Mutating a nanobody against an archaeal DUF4258 protein

The nanobody covered a patch of helix, strand and loop on an archaeal DUF4258 domain-containing protein, where charged side chains lay beside nonpolar ones. All structures and outcomes here were computed, and none was confirmed by experiment.

Target sequence: MNKDIQFTKHASNMLKERKLTRKLIIDSIKTPDFREDGDGGIWYAIKKVGPRFLRVVISGKKKPYKVVTIYYDRRLRILNGKKETKK

Starting nanobody: QVQLQESGGGLEQPGGSLRLSCATSGVGFLILEQGWYRQAPGKQRELVATFDIGGYTKYADFVEGRFTISRDNAKNTVYLQMNGLRPEDTAVYYCHAHVYLNRVPDEGHYWGQGTQVTVSS

Numbering runs sequentially along each chain. The nanobody's CDR2 met target E17, R18, Y71 and R74, while CDR3 reached target T8, K9, H10 and the strand residues I42, S59, K66 and V68. CDR1 contributed L32, against target H10 and T69. Each candidate carried mutations in the nanobody and was compared with the template, the best design so far.

1. Y56P+Y100K ranked far lower. In CDR2, Y56 had rested on target R18, while Y100 in CDR3 had covered target T8, I42, S59, K66 and V68 and hydrogen-bonded to S59. No reliable pose emerged. Proline restricts the backbone and lysine could repel target K66, but their effects could not be separated.

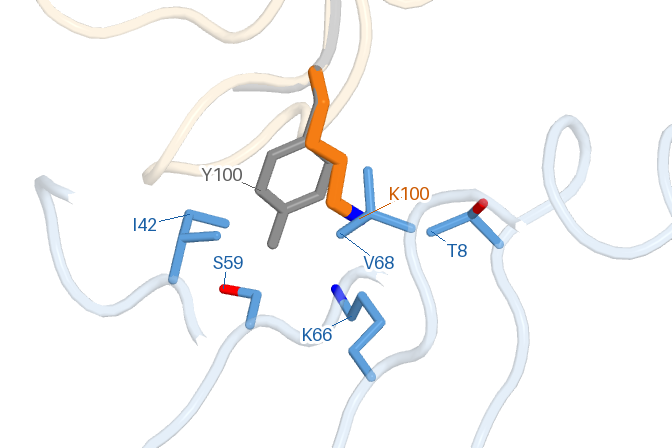
Y100K overlaid on the template's pose near target T8, I42, S59, K66 and V68, with the old side chain gray, the new one orange and target residues blue. Each close-up shows one of several predicted models, with close polar atoms joined by dashes; only those that persist from model to model count as bonds in the text.

2. Y100I made the modelled interaction much weaker. Isoleucine kept only target V68 from the tyrosine's contacts, and nanobody E107 lost its hold on target K9 and H10, although nanobody N102 gained packing on target D39. Hydrophobicity alone apparently could not replace a broad, flat ring.

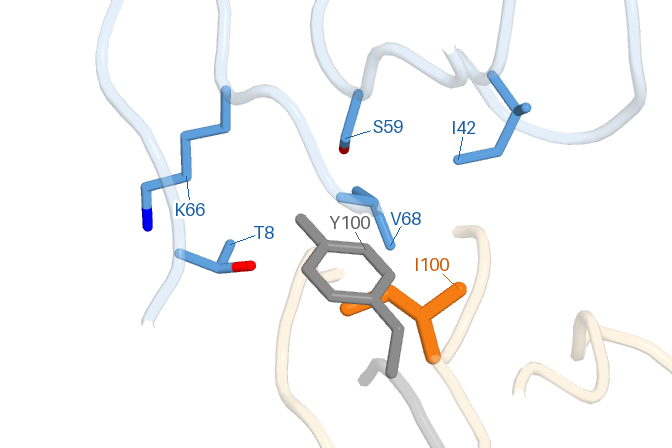
Y100I beside target T8, I42, S59, K66 and V68.

3. Y56S+H98Y ranked lower. Serine only grazed target R18, while the new CDR3 tyrosine lay against target H10 as histidine had. Nanobody G55 lost its backbone hydrogen bond to target R74, and nanobody E107 lost contacts with target K9 and H10. Either mutation could have been responsible.

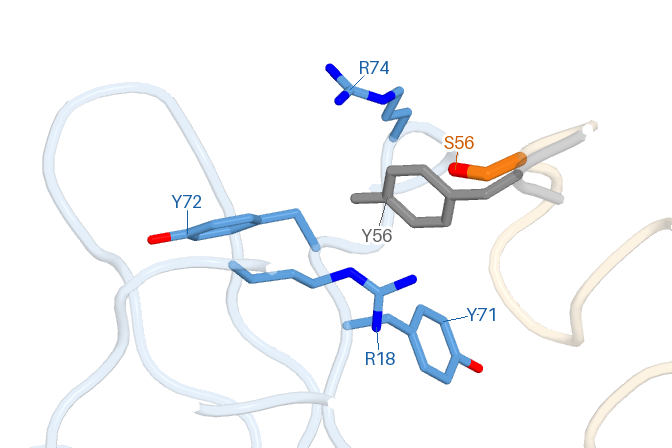
Y56S with target R18, Y71, Y72 and R74.

4. With G55L+Y100S, the modelled interaction weakened. The CDR2 leucine kept its backbone bond to target R74 and added packing there, but neighbouring G54 lost its own bond. Serine merely brushed target V68, and nanobody E107 lost its bond to target K9. Removing the ring probably contributed.

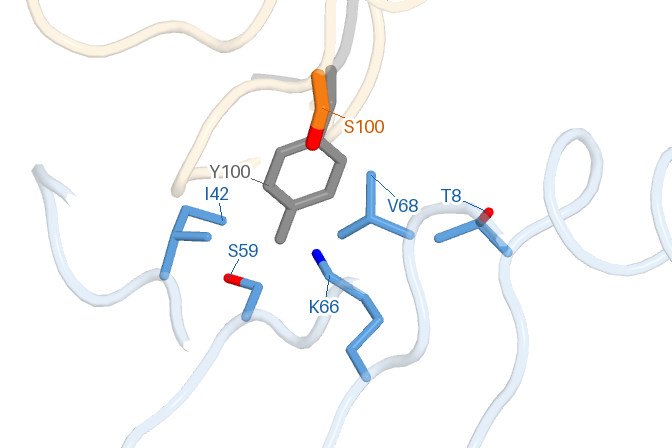
Y100S near target T8, I42, S59, K66 and V68.

5. G54L+Y56M ranked much lower. These CDR2 positions had supplied a backbone hydrogen bond to target R74 and packing on target R18, and the candidate could not be placed with confidence. Glycine permits backbone angles that leucine disfavors, which offers one possible explanation.

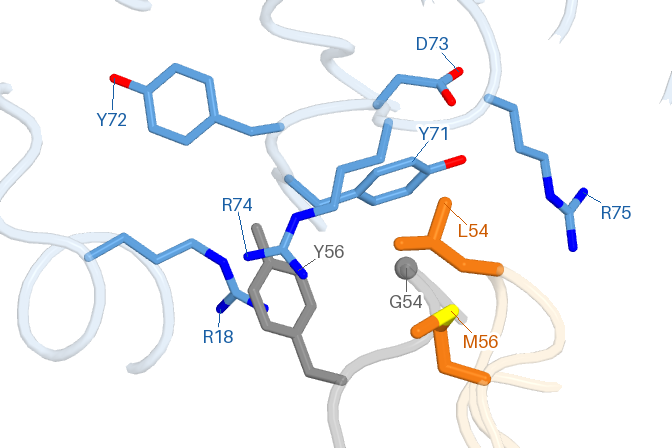
G54L+Y56M among target R18, Y71, Y72 and R74.

6. E107Q weakened the modelled interaction. The CDR3 glutamate had hydrogen-bonded to target T8 and the backbone of K9 and H10, and packed against H10. Glutamine made only glancing contact, and nanobody G54 lost its bond to target R74. A carboxylate probably suited the exposed backbone NH groups at this helix start better than a neutral amide.

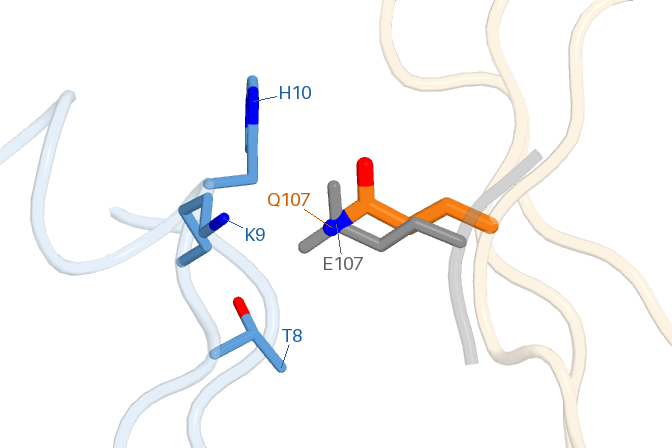
E107Q at target T8, K9 and H10.

7. Y56P+H98R fell far lower in the ranking. The original rings had lain against target R18 and H10, respectively. With no dependable pose, a proline-distorted CDR2 could not be distinguished from a poorly accommodated arginine in CDR3.

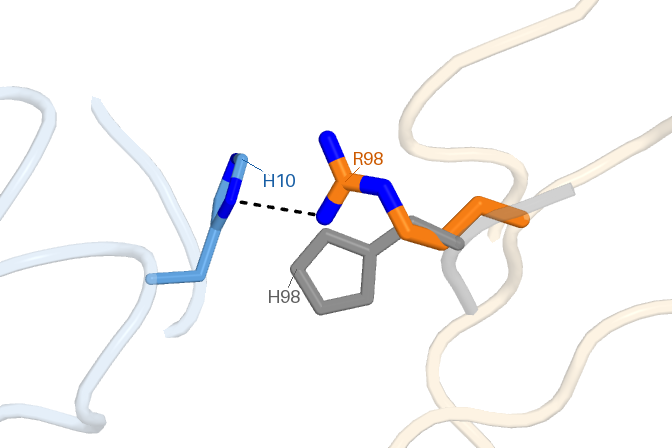
H98R next to target H10.

8. D52P ranked lower. Proline made no lasting target contact, so the CDR2 salt bridge to target R18 disappeared. Nanobody I53 gained a backbone bond to R18, but G54 and G55 lost theirs to target R74. Both the missing charge and an altered loop shape may have mattered.

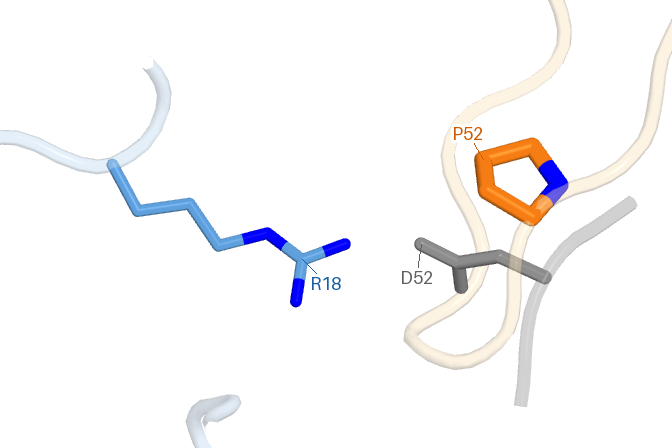
D52P opposite target R18.

9. Y100F+E107Q gave a weaker modelled interaction. Phenylalanine retained packing on target I42, S59, K66 and V68, but lost the T8 contact and the hydrogen bond to S59. Glutamine again sat loosely by target T8, K9 and H10. Since E107Q had ranked lower alone, the phenylalanine was not necessarily at fault.

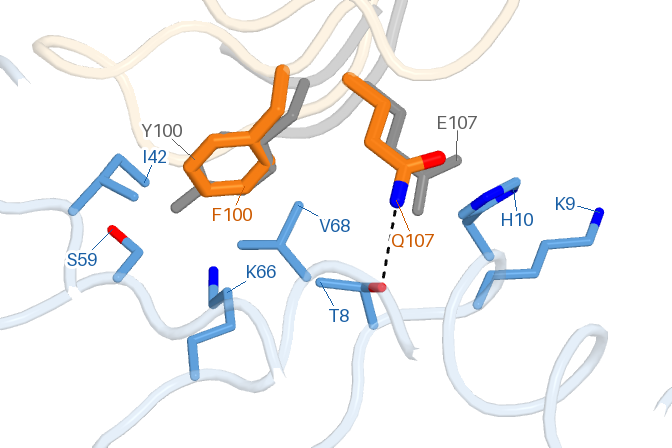
Y100F+E107Q with target T8, K9, H10, I42, S59, K66 and V68.

10. Y56W ranked about level with the template. Tryptophan only skimmed target R18, where tyrosine had packed, and nanobody E107 lost its bond to the target K9 backbone. Neither contact appeared essential by itself.

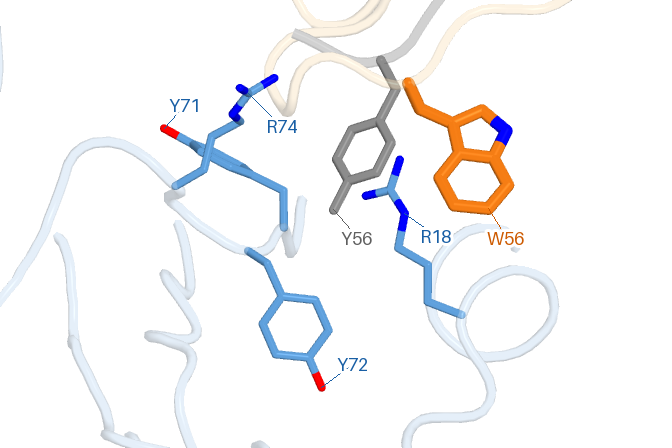
Y56W near target R18, Y71, Y72 and R74.

11. Y56R+Y100K left the modelled interaction far weaker. No trustworthy pose was obtained. Positive side chains replaced tyrosines that had packed against target R18 and K66, so repulsion was plausible at either site, as was the cost of lost ring packing.

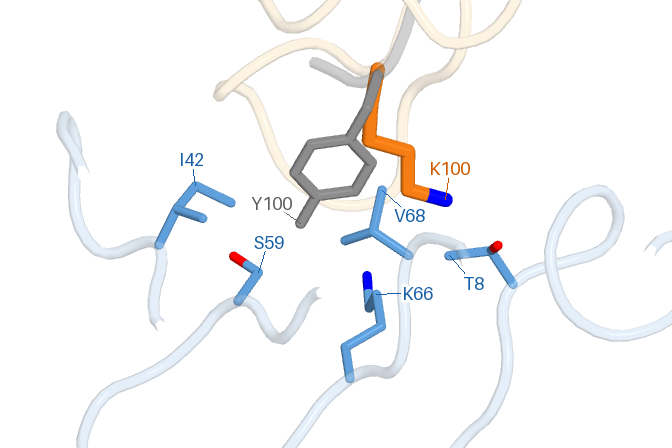
Y100K overlaid on the template's pose beside target T8, I42, S59, K66 and V68.

12. G54M ranked far lower. Methionine packed against target Y71 in place of glycine's backbone bond to target R74, and nanobody I53 gained contact with target T69. However, nanobody D52 and K58 lost their salt bridges to target R18 and E17, and G55 released target R74. The added side chain seemed to displace CDR2.

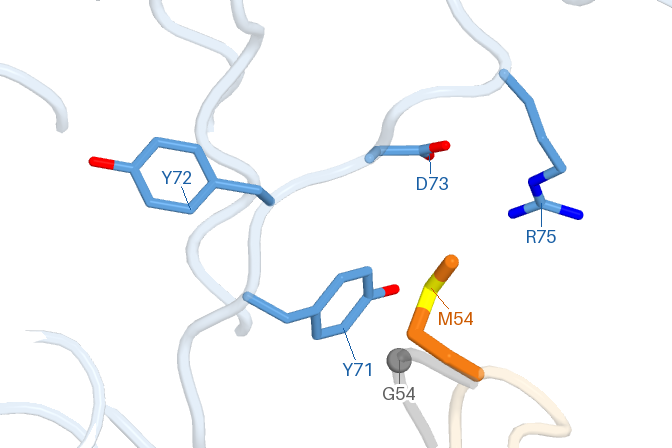
G54M beside target Y71, Y72, D73 and R75.

13. Under I53G+G54N, the modelled interaction became much weaker. Glycine gave up the isoleucine's packing on target Y71. Asparagine took up contact with that ring and bonded to the target Y72 backbone instead of R74. The result fitted a preference for glycine at 54, although losing I53 could also explain it.

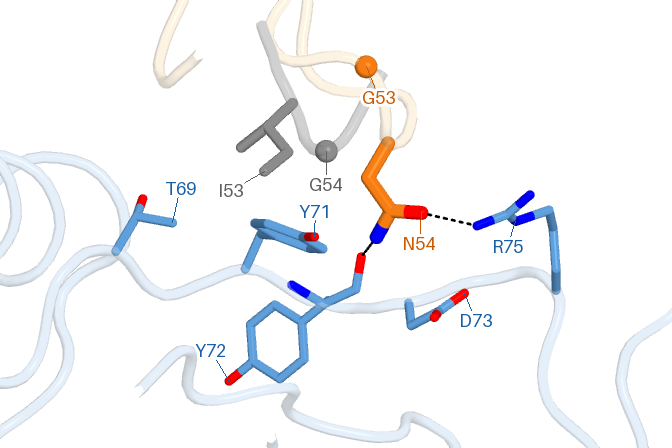
I53G+G54N with target T69, Y71, Y72, D73 and R75.

14. I53V+Y100L ranked much lower. The pose was too uncertain to show whether valine still reached target Y71 or leucine covered the patch around target V68. Given the Y100I result, loss of the aromatic ring was a likely contributor.

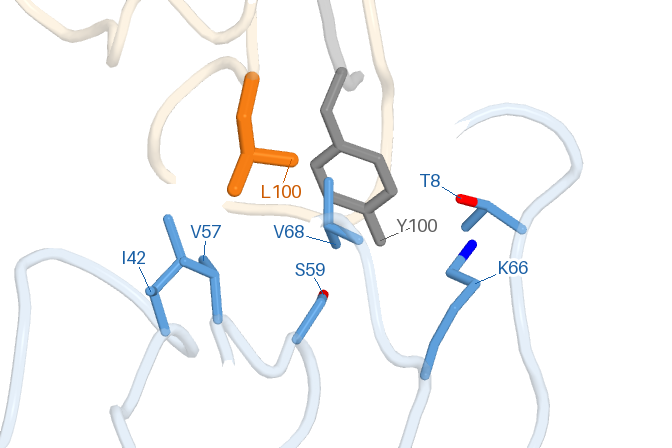
Y100L among target T8, I42, V57, S59, K66 and V68.

15. Y56Q+E107S produced a weaker modelled interaction. Glutamine left target R18 and only brushed R74. Serine, short and uncharged, kept none of the glutamate's contacts with target T8, K9 and H10. This agreed with a need for glutamate at 107, without isolating it.

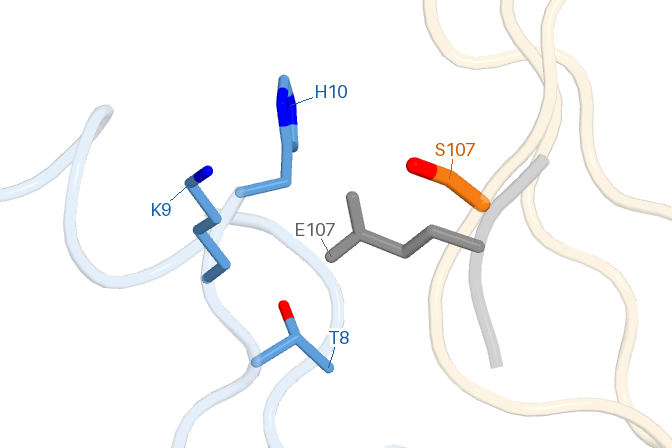
E107S facing target T8, K9 and H10.

16. D106E left the ranking essentially unchanged. The longer CDR3 acid lost the salt bridge to target K66 and found no stable replacement. Bonds from nanobody G54 to target R74 and from nanobody E107 to target K9 also vanished. The contacts did not explain the unchanged rank, but the bridge appeared dispensable.

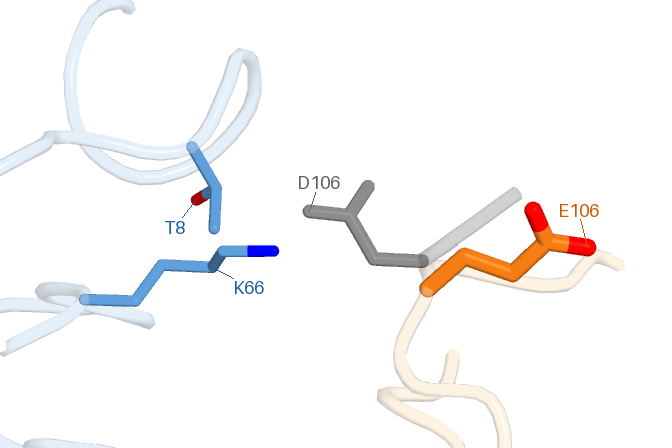
D106E near target T8 and K66.

17. N102L strengthened the modelled interaction. Asparagine in CDR3 had only grazed target G40 and S59, whereas leucine packed against target D39, G40 and I42. A nonpolar side chain probably suited I42 and extended the patch covered by nanobody Y100. This candidate became the template.

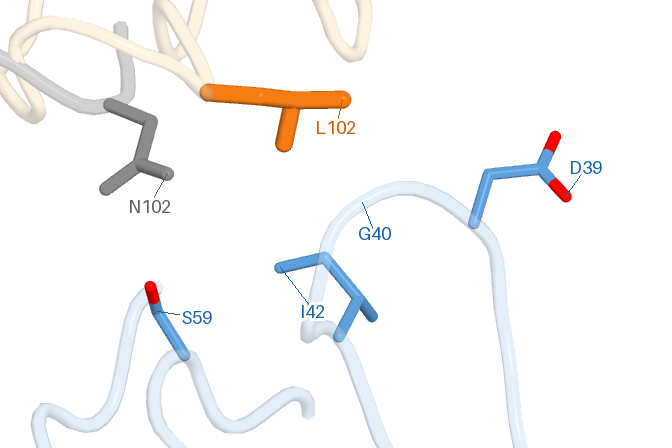
N102L with target D39, G40, I42 and S59.

18. Y100F+P105R ranked higher than the N102L template. Phenylalanine gave up the hydrogen bond to target S59 but kept the ring's packing and added target T8, to which nanobody E107 lost its bond. In CDR3, P105 had scarcely reached target K66. Arginine bonded to the target S59 side chain and the backbones of S59 and P64, while its own backbone bonded to target K66, using an NH group that proline lacks. These bonds may have offset the missing hydroxyl, but neither mutation was tested alone. Both were kept.

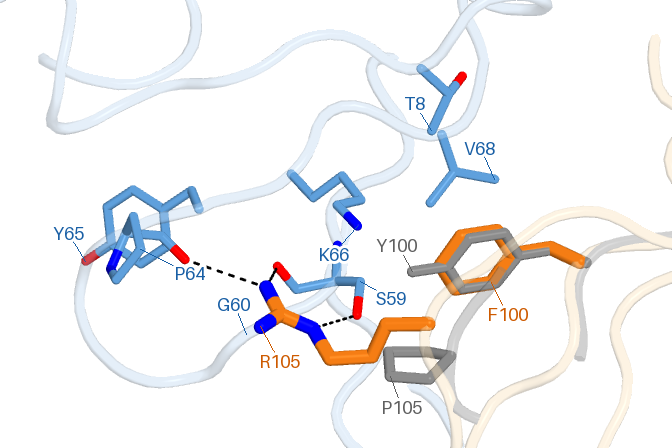
Y100F+P105R with target T8, S59, G60, P64, Y65, K66 and V68.

The best design carried Y100F+N102L+P105R. It ranked far higher than the starting nanobody, and its interface was predicted with confidence.

Final nanobody: QVQLQESGGGLEQPGGSLRLSCATSGVGFLILEQGWYRQAPGKQRELVATFDIGGYTKYADFVEGRFTISRDNAKNTVYLQMNGLRPEDTAVYYCHAHVFLLRVRDEGHYWGQGTQVTVSS

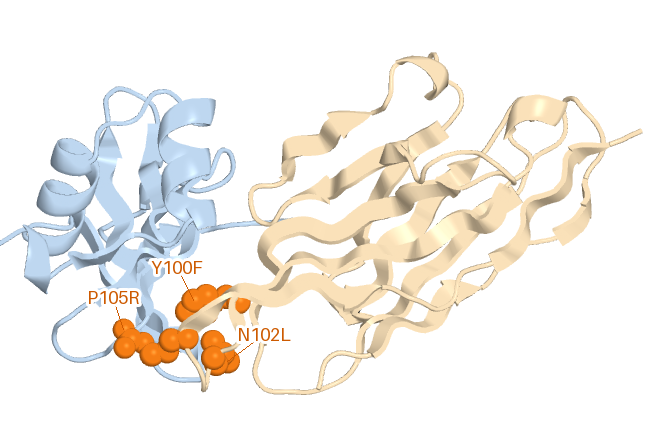
The final complex, with the target pale blue, the nanobody pale orange and side chains that differ from the start as orange spheres.

For this target, the predictions favor an aromatic ring at nanobody position 100, spread over target T8, I42, S59, K66 and V68, with leucine at 102 against target I42. Alongside phenylalanine at 100, they favor arginine at 105, bonding to target S59, P64 and K66. Glutamate suits position 107, facing the backbone of target K9 and H10, while nanobody L32 and H98 pack around target H10.

In CDR2, the favored arrangement keeps D52 and K58 paired with target R18 and E17, I53 against target Y71, glycine at 54, and tyrosine or tryptophan at 56. The predictions argue against a non-aromatic residue at 100, a side chain at 54, proline at 52 and a neutral replacement at 107. New contacts are worth little when they displace the ones that position a loop.